# Side-chain replacements in a minibinder against the biofilm growth-associated repressor

The target was the biofilm growth-associated repressor from Rhodobacterales, or possibly one domain of it. Its binding site was mostly helical and largely nonpolar, formed by stretches near the two ends of the chain.

Target sequence: MAKNAENAAAYLKTLAHSGRLMILCHIGSGEKSVSELEEILDLRQAAVSQMLARLREEGLVSTRREGKTIYYSLADDNTSQVISLLYALFCGPQPE

Starting minibinder, 78 residues: MPNYGSPRQQKEVMVRLFLVILNMLGEKVDADVEKEGEKLVDEIHPKYAVNGRVDFLSFLDALEEVFKEYFKLKAARQ

Structure prediction before any mutation:
């Protein structure tokens, strides 16, 4: 009982950061490099890299190397479903 | 420009998230689980509103409480 609730809470804690949510929302529409996320979010490389490292450790993003550049995307279909649901409420600036 | 959705929209999204995450954790998800989720969300979501709105972090706190209550009730039915 308590273990399953703790597992759900841990998953939610990974999502419970506005900067990490914004990263996930932006890469949900297509892979992005660190430089692209810096520009989109108006944040320093160190902050973006730290957030991406946390997301990668928790299994929410995948990487693809192209030369010296690393591109980040959502890890799997389950993560995509979660982000799509949150996007509707918290990432989209206007309803259509 | 923040868009938190209406309370009804938020509750609908919260139920969907509850079911998706339960499934990711290996729990069986059926119509009875969905009904329980809907009931819990209706009870818990309003507790986190400030000026009629539930921001992102409060939304996740509410959803965590839904999970806690769901598993508490499930164990009590044994």
């Amino acid at each position: 009982m308590a273990k399953n609730a703790e597992n759900a809470a841990a998953y939610l804690k990974t999502l419970a950061h506005s900067g990490r949510l914004m990263i996930l929302c932006h890469i949900g529409s297509g892979e992005k490099s660190v430089s692209e996320l810096e520009e989109i979010l108006d944040l320093r490389q160190a902050a973006v890299s730290q957030m991406l490292a946390r997301l990668r450790e928790e299994g929410l993003v995948s990487t693809r190397r192209e030369g010296k550049t690393i591109y980040y995307s959502l890890a799997d279909d389950n993560t995509s479903q979660v982000i799509s649901l949150l996007y509707a409420l918290f990432c989209g600036p206007q309803p259509e | 420009m923040p868009n938190y959705g209406s309370p009804r929209q938020q509750k609908e999204v919260m139920v969907r998230l509850f079911l998706v995450i339960l499934n990711m954790l290996g729990e069986k998800v059926d119509a009875d689980v969905e009904k329980e989720g809907e009931k819990l969300v209706d009870e818990i979501h309003p507790k986190y509103a400030v000026n009629g709105r539930v921001d992102f972090l409060s939304f996740l706190d509410a959803l965590e409480e839904v999970f806690k209550e769901y598993f508490k009730l499930k164990a009590a039915r044994q």

All structures and binding outcomes here were computed predictions, not measurements. Each mutant was built on and compared with the reference, meaning the best design up to that point, beginning with the starting minibinder. Replacements were always in the binder.

1. D55W placed the binder below the reference in predicted binding. This loop position only grazed target F90, whether it held aspartate or tryptophan, so the contacts did not explain the loss. The small, charged aspartate may have suited the binder's own loop better, and it stayed.

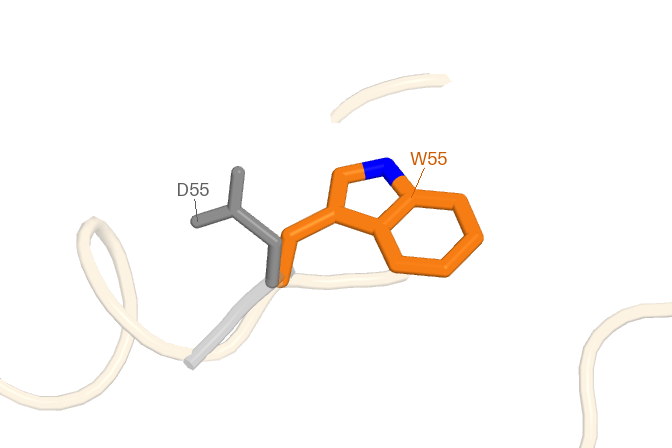
Close-up of D55W, with the old side chain gray and the new one orange; target residues, blue in close-ups, are too distant to appear here. Only one of the repeated predictions is pictured each time, with dashes for its possible hydrogen bonds; the text goes by what most predictions agree on, which may be fewer bonds.

2. Modelled binding after I21R was far worse than that of the reference. I21, in helix 1, rested against target Y11. Arginine kept that contact and added a hydrogen bond to the backbone of target N7, which probably could not repay the cost of putting a charge in nonpolar surroundings. I21 was retained.

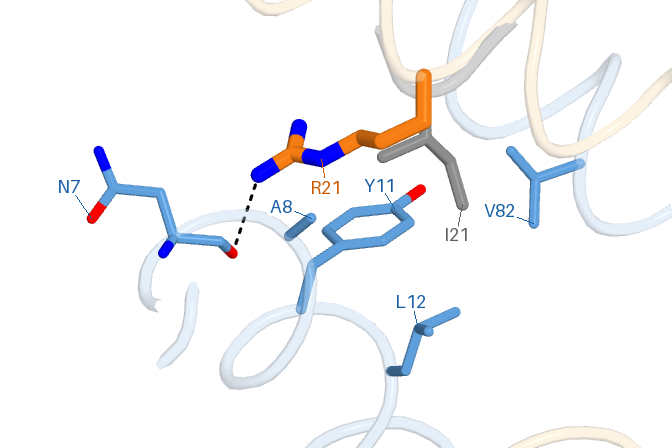
I21R with target N7, A8, Y11, L12 and V82.

3. The Y4Q+Q9L mutant had a higher predicted affinity than the reference and took its place. In the binder's opening loop, Y4 had lain against target F90. Q4 instead met target L89, Q94 and P95, with a backbone-to-backbone hydrogen bond to L89 and another hydrogen bond to the backbone of target G92. In helix 1, L9 touched target L89 as Q9 had, but offered a better hydrophobic match. Binder M1 also gained contact with target S18, L21 and F90, while binder Q10 lost target L89. Neither replacement could be credited alone.

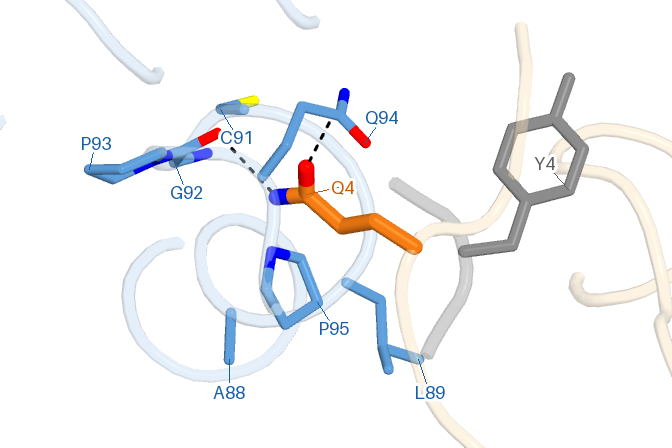
Y4Q with target residues including A88, L89, G92, Q94 and P95.

4. N3S was predicted to leave the binder holding the target about as tightly. Asparagine and serine, both small and polar, each touched target F90 from this loop position. The reference kept N3.

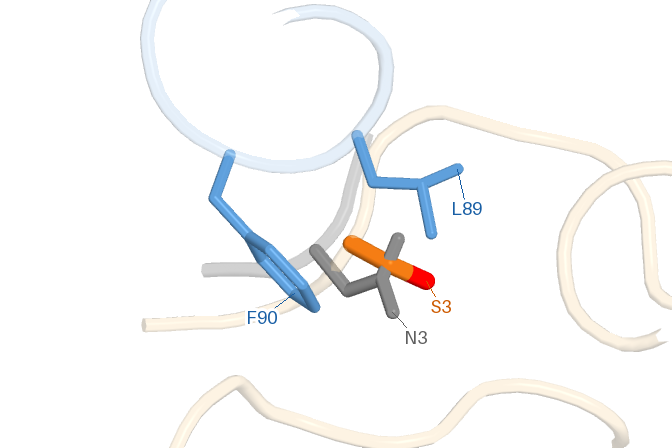
N3S with target L89 and F90.

5. With M1S, the binder was expected to bind more readily, and this mutant became the reference. M1, at the tip of the opening loop, had touched target S18, L21, M22 and F90, whereas serine made no lasting contact. Binder Q10 regained target L89, but binder N3 lost target F90, and binder Q4 lost its hydrogen bonds to target L89 and G92. These changes, mostly losses, did not explain the improvement.

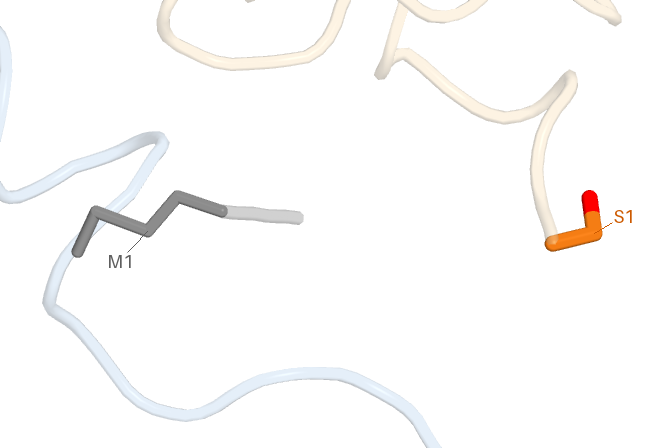
M1S, with the old binder laid onto the new pose and no target residue near enough to draw.

6. E27F+E64K worsened predicted binding and was dropped. Loop residue E27 had formed a hydrogen bond to target N4, which phenylalanine merely leaned against. In helix 3, K64 kept the glutamate's contact with target A9 and added L12, while binder F56 gained target L15. The lost hydrogen bond or the charge reversal could have outweighed those additions.

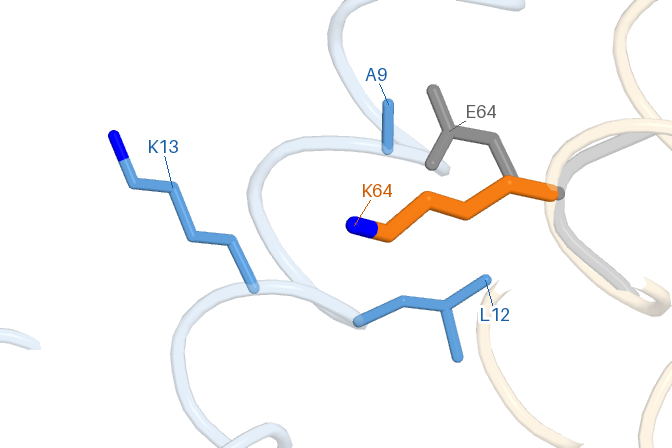
E64K with target A9, L12 and K13.

7. E27H+E64K ranked below the reference in predicted binding and was also dropped. Histidine scarcely reached target N4, and K64 again touched target A9 and L12. Both this mutant and the previous one removed the hydrogen bond and introduced the lysine, so they could not separate the two effects.

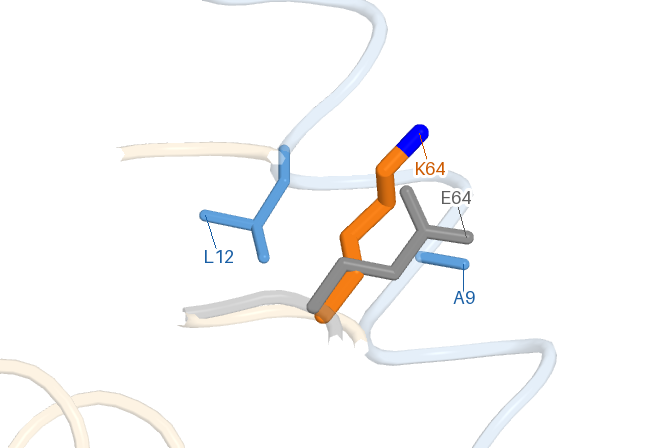
E64K with target A9 and L12.

8. Computed binding after L60F was better than that of the reference, and the replacement was carried forward. From helix 3, leucine had touched target L15 and A16. Phenylalanine kept both and reached target L12 and L86, while binder F56 gained target H17 and S18. The larger ring probably filled a hydrophobic space between the two stretches of the site more completely.

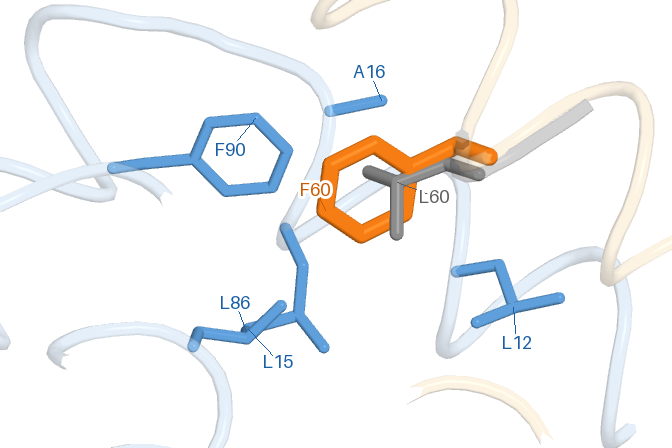
L60F with target L12, L15, A16, L86 and F90.

9. The Q4T mutant's predicted affinity was about the same as the reference's. By then, loop residue Q4 only brushed target A88, L89, F90 and G92, and threonine likewise skimmed L89 and F90. One loosely engaged polar residue had replaced another, and Q4 stayed.

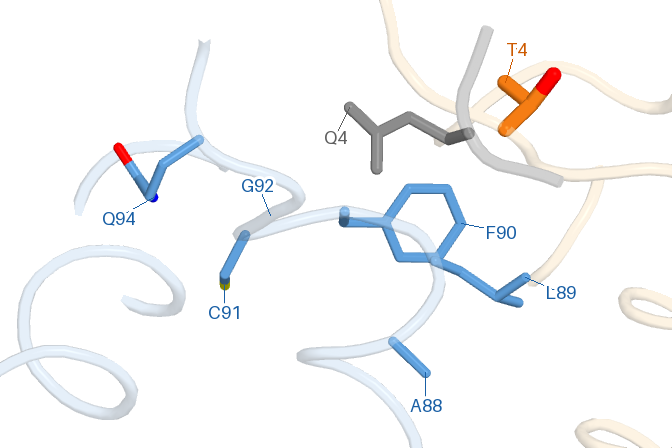
Q4T with target residues including A88, L89, F90 and G92.

10. L9M left the binder gripping the target about as tightly in the predictions. Methionine preserved this helix 1 position's nonpolar contact with target L89 and extended to A88. The extra reach brought no evident benefit, and L9 remained.

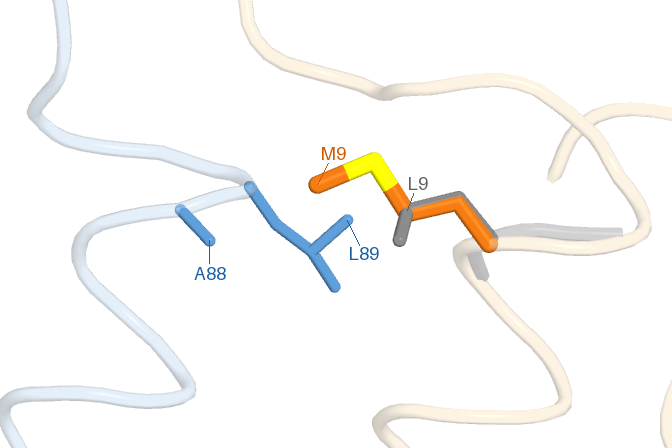
L9M with target A88 and L89.

11. Carrying Q10V, the binder was expected to bind much as before. Both side chains made only glancing contact with target L89 from helix 1, probably too little for the change in polarity to matter. The reference was unchanged.

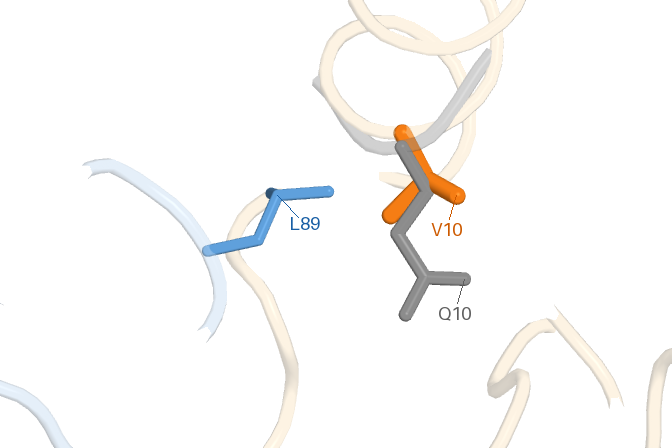
Q10V with target L89.

12. Q4Y had little effect on predicted binding and was not adopted. Restoring the starting tyrosine traded the glutamine's faint loop contacts for a firmer one with target F90. This hinted that Q9L had mattered more in mutant 3, although the reference had changed since then.

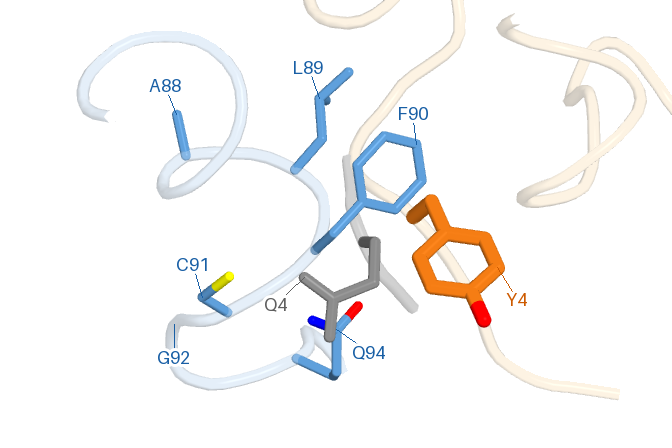
Q4Y with target residues including A88, L89, F90 and G92.

13. L17K put the binder far below the reference in predicted binding. L17, in helix 1, had nestled among target V82, L85 and L86. With lysine, the binder could not be placed reliably on the target, so no new contacts could be read. Burying a charge in that hydrophobic patch was the likely problem, and L17 was kept.

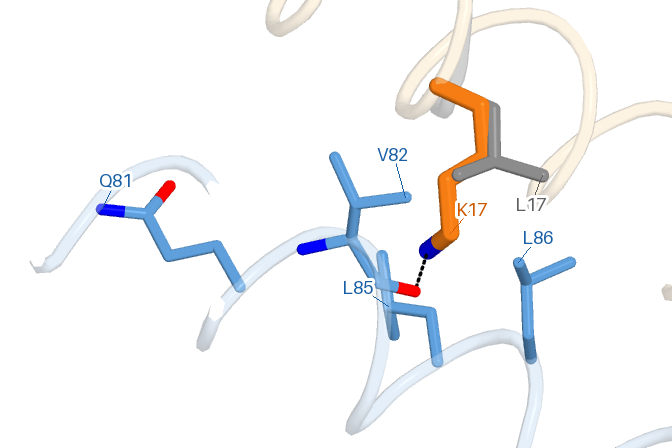
L17K with target Q81, V82, L85 and L86.

14. Modelled binding after L9V was on par with that of the reference, which kept its leucine. The shorter valine hardly reached target L89. Since leucine, methionine and valine fared alike, a close fit seemed unnecessary at this helix 1 position.

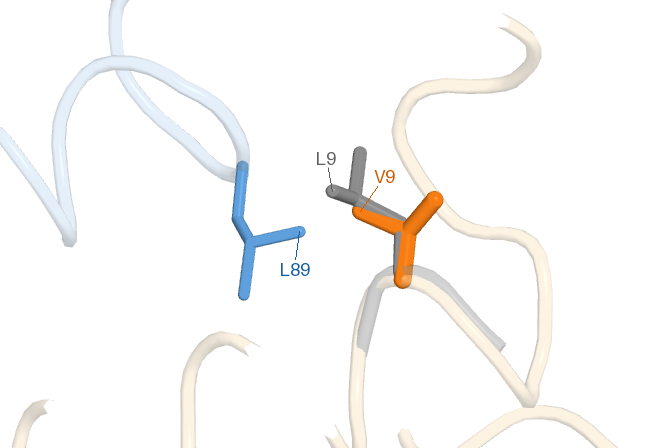
L9V with target L89.

15. The F59I+F60L mutant had a far lower predicted affinity and was set aside. In helix 3, F59 had pressed against target L89 and F90, whereas isoleucine only grazed L89. L60 held target L15 and A16 but gave up L12 and L86, and binder F56 lost target A16 and H17. Mutant 8 had already favored phenylalanine over leucine at position 60. Losing the neighboring ring plausibly added to the cost, though F59I was never tried alone.

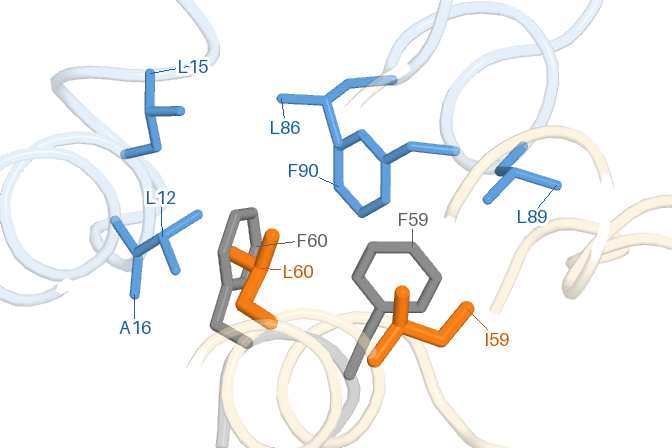
F59I+F60L with target L12, L15, A16, L86, L89 and F90.

16. M24T+F60V was predicted to leave the binder far less tightly bound, and neither replacement was kept. M24, in helix 1, had lain against target Y11 and N78; threonine formed a hydrogen bond to N78 but lost Y11. V60 retained target L12 and A16 but lost L15 and L86. Elsewhere, binder F56 lost target H17 and S18, binder V20 gained target N78 and V82, and binder Q4 gained target A88. Shrinking two nonpolar side chains probably left the interface underfilled, though their shares were unresolved.

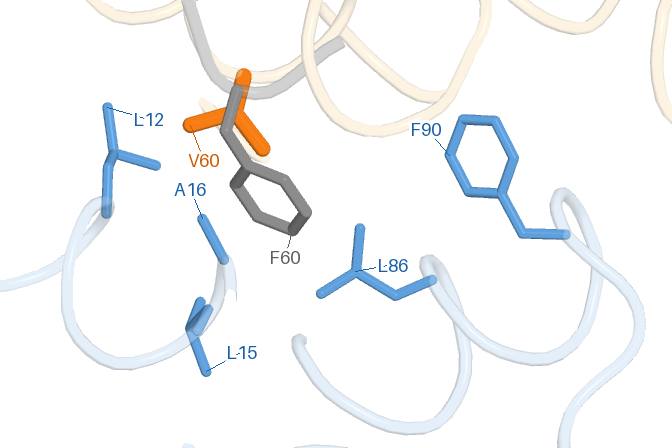
F60V with target L12, L15, A16, L86 and F90.

17. With E27S, the binder was expected to bind about as before, and E27 stayed. Serine made no stable target contact from this loop, so the hydrogen bond to target N4 appeared dispensable. That shifted suspicion in mutants 6 and 7 toward E64K, without clearing the bulky rings at position 27.

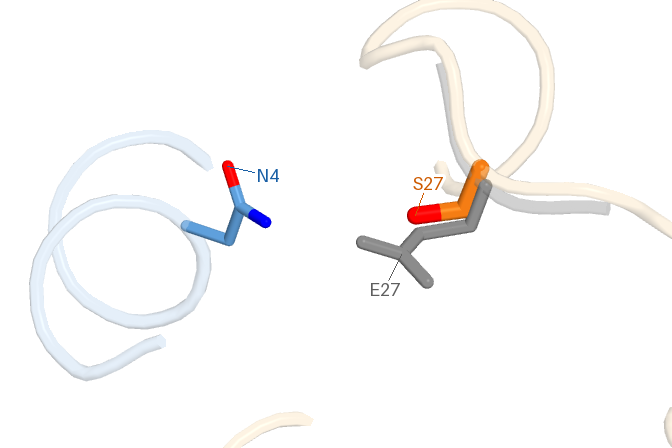
E27S with target N4.

18. L63Y greatly worsened predicted binding and was rejected. Tyrosine touched target L12 from helix 3, as leucine had, but its neighbors' contacts changed. Binder F60 lost target L12, binder L57 lost target A16, and binder E64 exchanged target A9 for L12. The larger ring and its polar hydroxyl may have disturbed an already snug fit.

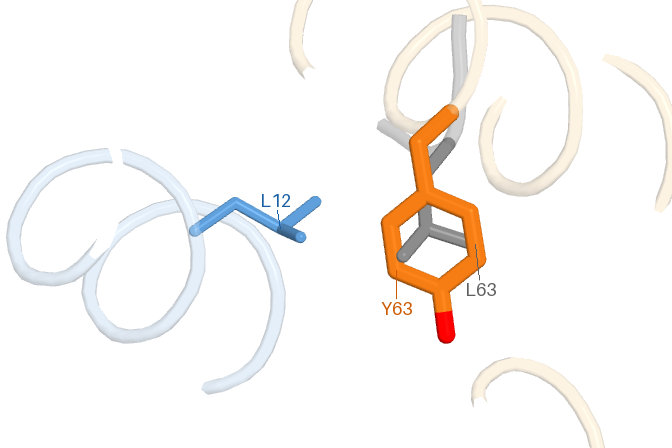
L63Y with target L12.

The best design overall carried M1S+Y4Q+Q9L+L60F. It ranked far above the start in predicted binding, and its interface was modelled with confidence.

Final sequence: SPNQGSPRLQKEVMVRLFLVILNMLGEKVDADVEKEGEKLVDEIHPKYAVNGRVDFLSFFDALEEVFKEYFKLKAARQ

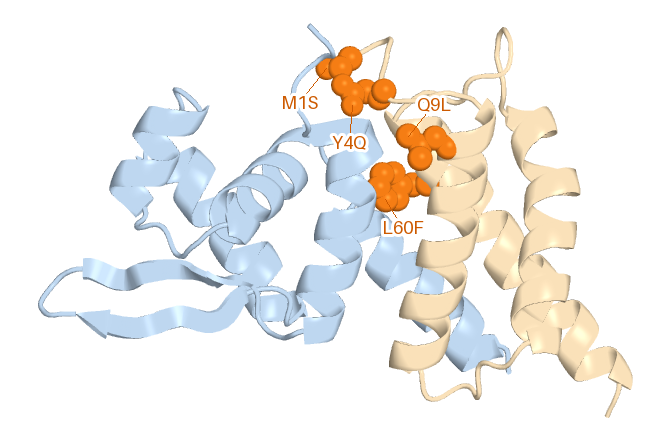
The final complex, with the target pale blue, the binder pale orange and the side chains that differ from the start as orange spheres.

For this target, the predictions favored a hydrophobic face built from binder helices 1 and 3. On helix 1, they favored uncharged aliphatic side chains: L17 against target V82, L85 and L86, and I21 against target Y11. On helix 3, they favored an aromatic F60 spanning target L12, L15, A16 and L86, with the more compact L63 beside target L12. Binder M24 and F59 also seemed worth keeping, though each was replaced only in a pair. Binder V13, F56, F67 and F71 contributed contacts but were never varied.

At the edges, the predictions preferred serine to methionine at binder position 1 and tolerated the single replacements tried at positions 3, 4, 9, 10 and 27. They disfavored positive charges at 17 and 21, a smaller side chain at 60, tyrosine at 63 and tryptophan at 55. Lysine at 64 was also suspect, since binder E64 formed a salt bridge with target K13 in the final model. Overall, they favored well-fitted nonpolar side chains in the center over added hydrogen bonds or extra contacts at the rim.